# Design review: a minibinder against a Micromonospora septum formation-related protein

The starting design was an 88-residue helical minibinder, set against the strands and loops of a septum formation-related domain-containing protein from Micromonospora. All structures and binding outcomes described here were computed, not measured.

Target sequence, possibly one domain of the protein: MLPGCAAGDVRLPAGAHCASELECYGPVRLRRDRAEATRVPCDGRHTWETYAEGDLPAALAGAGHGAVVADPAIQQVCNLSTFRLASGMPQATGWNLEVLPPAGTELDRTYRCLAGRGVDALAVPTLTGR

Starting binder sequence: MRLSDADLRRYLEAYREGGNPPADFSEGDEQKVNALAFVVQLGQYGEDGENPFDNPEIMRYVARRLRQNFGLTADDLRRLYRAYRAQQ

Binder helix 2 formed the centre of the interface, with Ala37 against target Gly94 and Asn96, and Gln41 and Gln44 against target Trp48. In the following loop, binder Tyr45 lay on target Val28 and Leu30 and hydrogen-bonded to target Glu98. On one flank, Tyr15 of binder helix 1 met target Arg117. On the other, binder helix 3 brought Glu57 to target Arg32 and Asp33, and Tyr61 to target Leu30, His65 and Glu98.

## Trial 1: E47M

With E47M, the predicted interface was worse than that of the starting design, which remained the incumbent. Binder Glu47, in the loop after helix 2, had only grazed target Arg31, yet the methionine variant could not be placed reliably. Losing a negative charge near that arginine may have mattered, though so light a contact explained little.

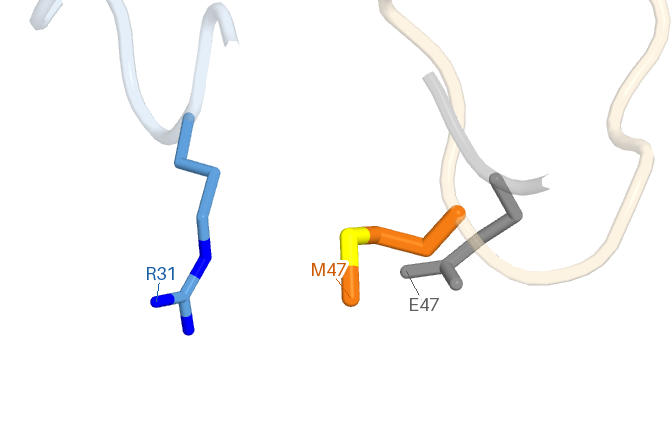
E47M beside target Arg31, with the old side chain gray, the new one orange and the target blue. Here and below, any dashes link polar atoms that lie close in one sampled model; the text follows the consensus of the predictions, so the two can differ.

## Trial 2: Q41T

Modeling suggested that the binder gained affinity with Q41T, and the change was carried forward. In binder helix 2, Gln41 had rested on target Trp48 and Asn96 and hydrogen-bonded to Asn96 and Glu98. Threonine kept the Asn96 bond and settled against target Gly118.

Elsewhere, binder Gly46 gained a hydrogen bond to target Arg29, binder Arg65 gained one to the target Leu97 backbone, and binder Tyr61 reached target Gly66. Binder Ala37 lost its bond to target Asn96. The shorter polar side chain probably let the surrounding surfaces fit more closely.

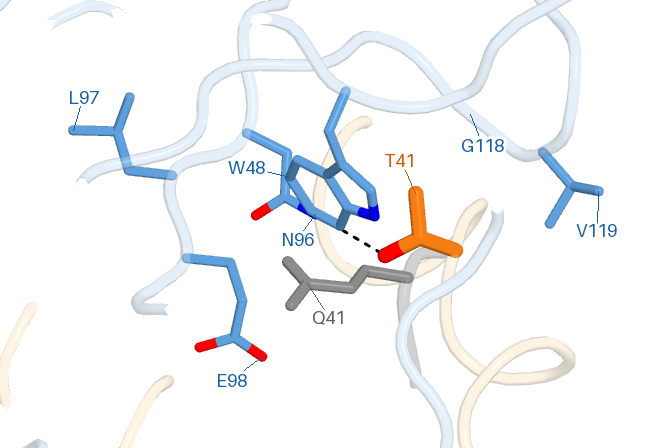
Q41T among target Trp48, Asn96, Leu97, Glu98, Gly118 and Val119.

## Trial 3: G18N/N34L/Y45F

When it came to G18N/N34L/Y45F, predicted binding got far worse, and no dependable binding mode emerged. In the incumbent, loop residue Gly18 had brushed target Arg117, helix 2 residue Asn34 had hydrogen-bonded to the target Gly94 backbone, and Tyr45 had bonded to target Glu98. Leucine and phenylalanine lack the polar groups for those bonds, a plausible cause, but the three changes could not be judged separately.

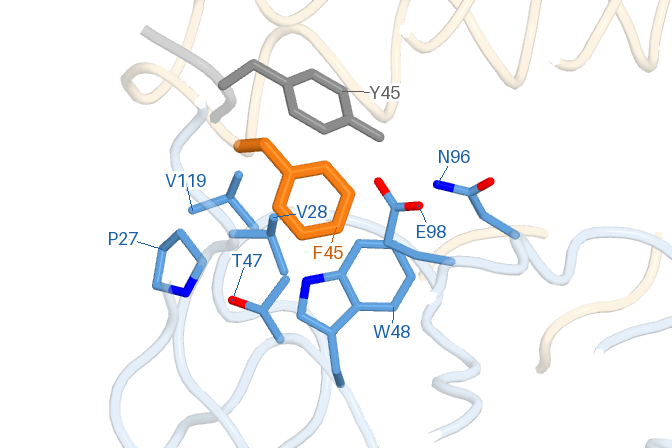
Y45F, laid onto the earlier design's pose, with target Pro27, Val28, Thr47, Trp48, Asn96, Glu98 and Val119.

## Trial 4: Y45D

Adding Y45D was expected to make binding much weaker. Binder Tyr45 had covered target Val28 and Leu30, paired its backbone with that of Leu30 and bonded to target Glu98, whereas the aspartate variant found no convincing position. Aspartate offers little nonpolar surface and would bring a negative charge near Glu98, so it probably suited neither part of this site.

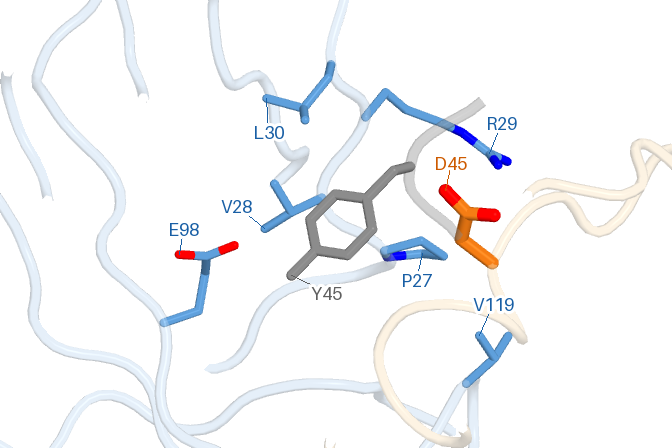
Y45D, overlaid on the earlier design's pose, with target Pro27, Val28, Arg29, Leu30, Glu98 and Val119.

## Trial 5: Q44W/E57H/R65V

According to the prediction, Q44W/E57H/R65V bound worse than the incumbent, and its placement was uncertain. Binder Gln44 had fitted against target Pro27, Val28 and Trp48. In binder helix 3, Glu57 had met target Arg32 and Asp33, while Arg65 had bonded to the target Leu97 backbone and formed a salt bridge with target Glu98. Valine can make neither of those arginine contacts, and tryptophan may have been too bulky, but no single cause was isolated.

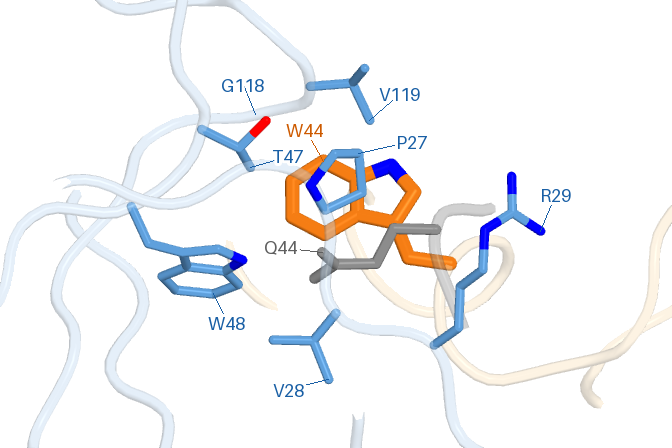
Q44W among target Pro27, Val28, Arg29, Thr47, Trp48, Gly118 and Val119.

## Trial 6: G46L

The computed interface for G46L was far worse than the incumbent's, with no settled pose. Binder Gly46 had hydrogen-bonded through its backbone to target Arg29. Glycine allows tight turns and close approaches, and leucine may have distorted the loop that also held binder Tyr45.

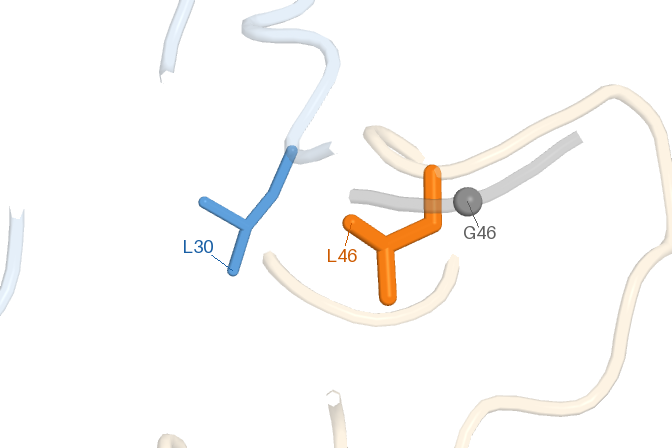
G46L beside target Leu30.

## Trial 7: G43L

Modeling suggested that the binder lost affinity with G43L. Gly43, in binder helix 2, had made only glancing contact with target Arg29, and the leucine variant could not be positioned with confidence. The contacts did not explain the loss.

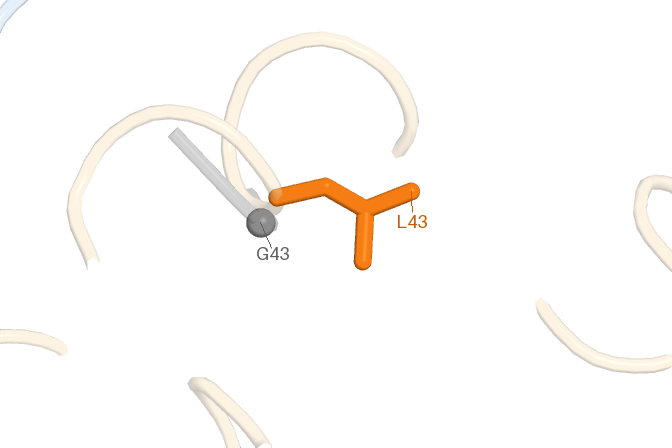
G43L, with no target residue close enough to be drawn.

## Trial 8: E30Y

With E30Y, predicted binding got worse. Glu30, in binder helix 2, had lightly touched target Thr93, and tyrosine made no lasting contact with the target. The aromatic ring found nothing to rest on, though that alone did not account for the decline.

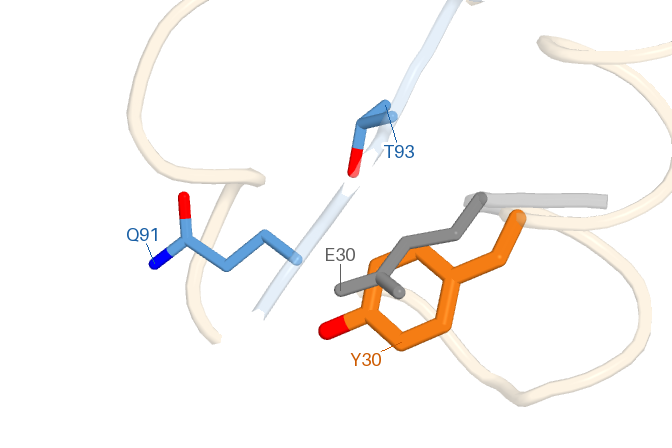
E30Y near target Gln91 and Thr93.

## Trial 9: V33A/A37L/Y45A

Introducing V33A/A37L/Y45A was expected to weaken binding greatly, and it left no reliable model of the complex. Along binder helix 2, Val33 had rested on target Thr93, and Ala37 on target Gly94 and Asn96. The changes trimmed the first contact, added bulk at the second and removed the ring and hydroxyl of binder Tyr45. Any of these could have contributed.

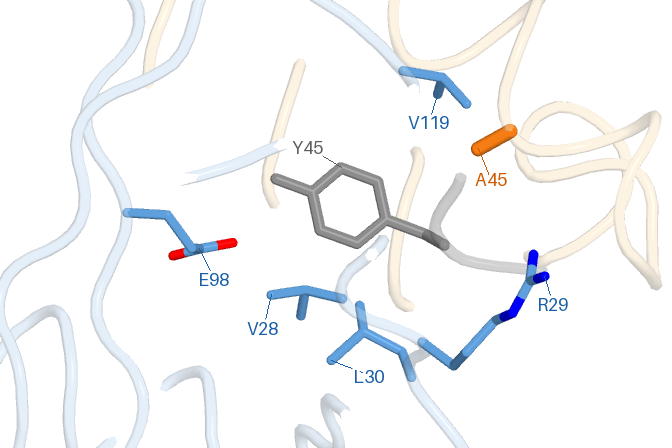
Y45A, laid onto the earlier design's pose, with target Val28, Arg29, Leu30, Glu98 and Val119.

## Trial 10: R65Q

The R65Q variant was predicted to bind far worse than the incumbent, and its position on the target was unresolved. Binder Arg65 had reached from helix 3 to the target Leu97 backbone and the Glu98 carboxylate. Glutamine can donate hydrogen bonds but is shorter and neutral, which suggested that reach, positive charge or both mattered here.

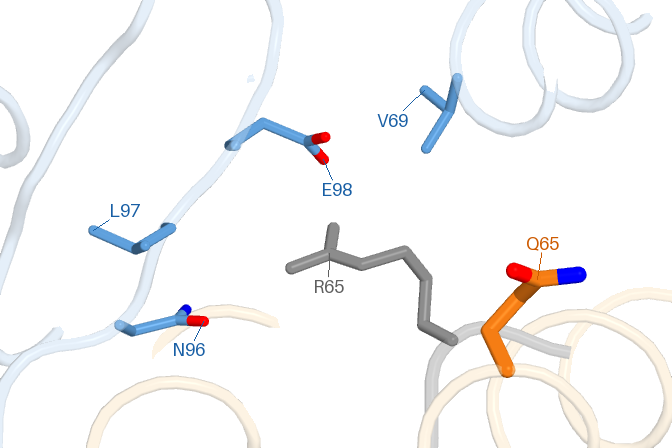
R65Q, overlaid on the earlier design's pose, with target Val69, Asn96, Leu97 and Glu98.

## Trial 11: Y15A

For Y15A, the modeled interface was worse than the incumbent's. Tyr15, in binder helix 1, had lain against target Gly94 and Arg117 and shared hydrogen bonds with Arg117, while alanine held no steady contact. A salt bridge appeared between binder Glu30 and target Arg84, but it apparently did not make up for releasing this flank.

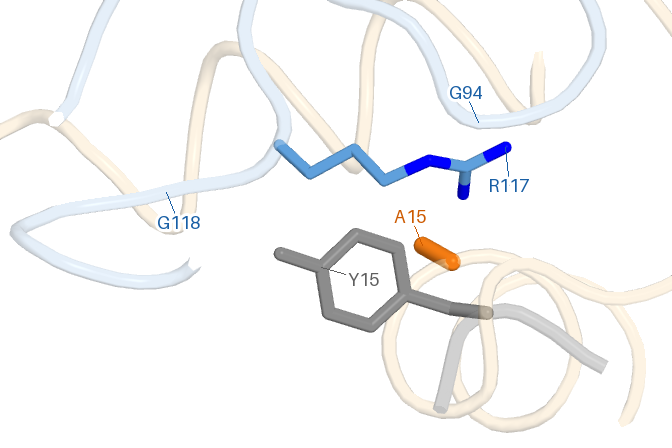
Y15A with target Gly94, Arg117 and Gly118.

## Trial 12: G18P/V40A/R65K

Modeling indicated that the binder gained affinity with G18P/V40A/R65K, and all three changes joined Q41T in the incumbent. Binder Pro18 leaned on target Arg117, which glycine had scarcely reached. In binder helix 2, Val40 had skimmed target Arg117 and Gly118, whereas Ala40 made a backbone-to-backbone hydrogen bond with target Val119. Binder Lys65 kept the bond to the target Leu97 backbone and exchanged the Glu98 salt bridge for a hydrogen bond to target Asn96.

Binder Asn34 also gained a bond to the target Trp95 backbone, and binder Ala37 shifted from target Gly94 to Arg117. Binder Glu47 lost a salt bridge to target Arg31, and binder Tyr61 left target Gly66. A stiffer loop or a closer approach of helix 2 may have helped, but the credit belonged to the set.

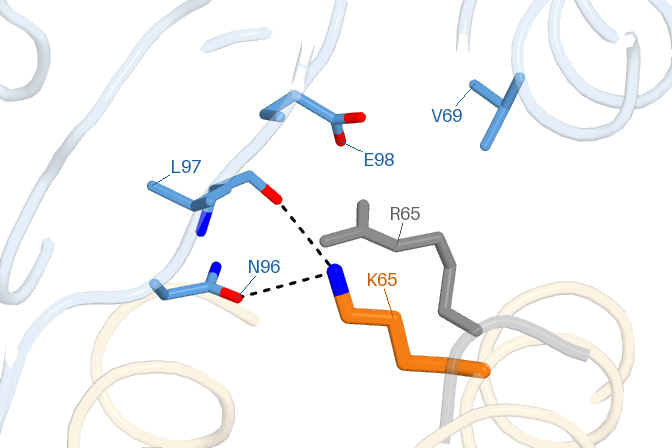
R65K with target Val69, Asn96, Leu97 and Glu98.

## Trial 13: E17R

As for E17R, predicted binding stayed about where it was, and the change was not kept. Neither glutamate nor arginine at this binder loop position engaged the target steadily, which probably explained why reversing the charge mattered so little.

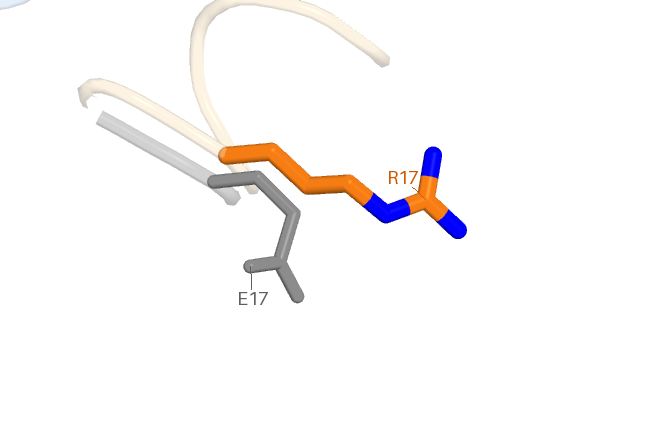
E17R, with no target residue near enough to be drawn.

## Trial 14: A37G

Adding A37G was expected to make binding much weaker. Binder Ala37 had nestled against target Trp95, Asn96 and Arg117, but glycine only brushed target Gly94 and Asn96. Binder Tyr15 gained contact with target Gly94, while binder Pro21 and Asn34 lost their holds on target Thr93 and Trp95, respectively. The methyl group probably filled a small space, and glycine may also have loosened helix 2.

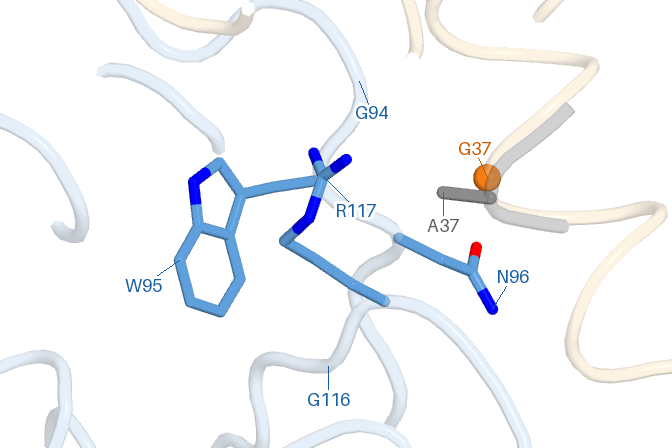
A37G among target Gly94, Trp95, Asn96, Gly116 and Arg117.

## Trial 15: Y15R/P18F/T41R

According to the prediction, Y15R/P18F/T41R bound far worse than the incumbent and had no trustworthy pose. Binder Tyr15 and Pro18 had both rested on target Arg117, and binder Thr41 had sat against target Trp48 and Gly118 while bonding to Asn96. Charge repulsion near Arg117, a reshaped loop and crowding at binder position 41 were all plausible, but none was tested alone.

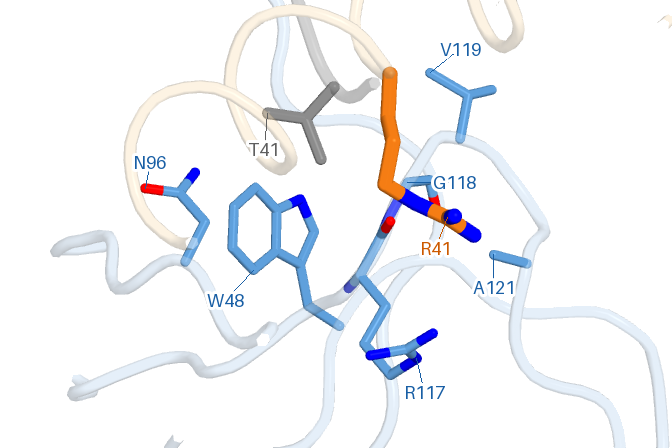
T41R, laid onto the earlier design's pose, with target Trp48, Asn96, Arg117, Gly118, Val119 and Ala121.

## Trial 16: F38K/Y45M/E57S

The predicted interface for F38K/Y45M/E57S was far worse than the incumbent's. In binder helix 2, Lys38 kept phenylalanine's contact with target Asn96 and added polar bonds to target Asn96, Leu97 and Glu98. Binder Met45 held target Leu30 but lacked tyrosine's contacts with Val28 and Glu98. Binder Ser57 bonded to target Asp33, where glutamate had reached the backbones of both Arg32 and Asp33.

Binder Arg60 gained a salt bridge to target Asp33 and binder Ala37 met target Gly94, but binder Tyr15, Pro21 and Asn34 each lost a contact. The new polar bonds apparently could not replace the original fit, though the blame could not be assigned to one change.

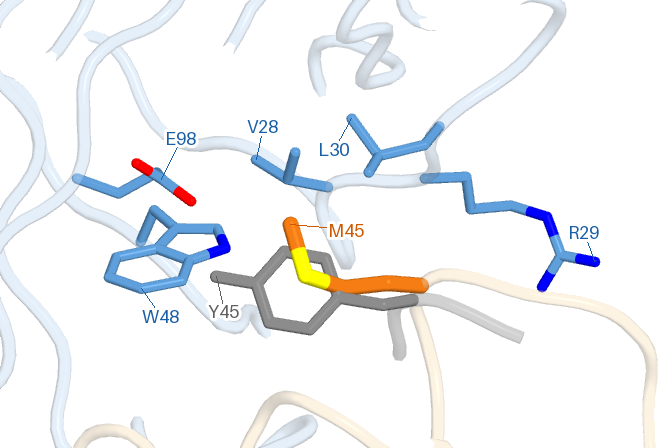
Y45M with target Val28, Arg29, Leu30, Trp48 and Glu98.

## Trial 17: Q44V

Modeling suggested a large gain in affinity with Q44V, and the variant became the incumbent. At the end of binder helix 2, Gln44 had touched target Pro27 and hydrogen-bonded to target Val28 and Trp48. Valine gave up those bonds and sat against target Pro27 and Val119.

Binder Tyr45 moved its packing from target Leu30 to Trp48, and binder Glu30 and Gly46 gained hydrogen bonds to target Thr93 and Arg31, respectively. A compact nonpolar side chain probably suited this hydrophobic patch better than an amide, which must shed water to be buried.

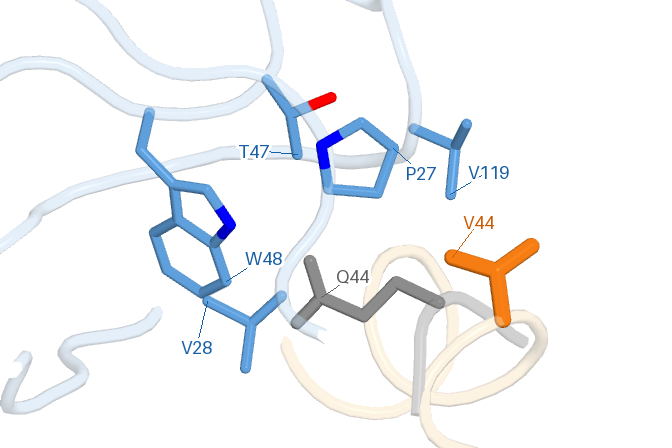
Q44V among target Pro27, Val28, Thr47, Trp48 and Val119.

## Trial 18: D48F

When it came to D48F, predicted binding got worse, and the incumbent stood. Binder loop residue Asp48 had formed a salt bridge with target Arg29, while phenylalanine found no stable partner. Binder Tyr45 and Tyr61 gained contacts around target Leu30, but binder Glu30 lost target Arg84 and Thr93, and binder Thr41 lost its bond to target Asn96. The salt bridge may have helped to hold the binder in register.

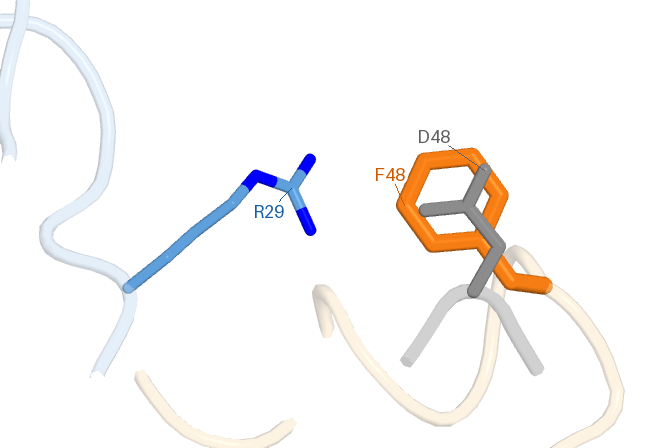
D48F beside target Arg29.

## The final design: G18P/V40A/Q41T/Q44V/R65K

The best design was the incumbent from trial 17. It was predicted to bind far better than the starting design, and its interface was modeled with confidence.

Final binder sequence: MRLSDADLRRYLEAYREPGNPPADFSEGDEQKVNALAFVATLGVYGEDGENPFDNPEIMRYVARKLRQNFGLTADDLRRLYRAYRAQQ

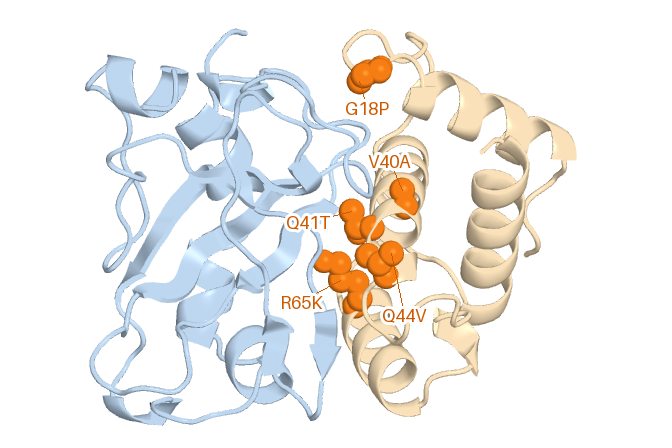
The whole final complex, with the target pale blue, the binder pale orange and the side chains that differ from the start as orange spheres.

## What this target wants from a binder

The predictions favored compact side chains where binder helix 2 crossed the target: Ala37 against target Trp95, Asn96 and Arg117, Thr41 bonded to target Asn96, and Val44 on target Pro27 and Val119. In the next binder loop they favored Tyr45, which combined a ring for packing with a hydroxyl for target Glu98, along with Gly46 and an acidic Asp48 facing target Arg29.

On the flanks, they favored binder Tyr15 against target Arg117, binder Glu30 near target Arg84 and Thr93, and a long, positively charged side chain at binder position 65 reaching the target Leu97 backbone. Binder Pro18, Ala40 and Lys65 were supported only as a group.

The predictions disfavored glycine at binder position 37, leucine at 43 or 46, glutamine at 65 and alanine at 15, as well as large uncharged replacements for the acids at 30, 47 and 48. Every variant lacking binder Tyr45 was predicted to bind far worse, although only Y45D tested that position alone.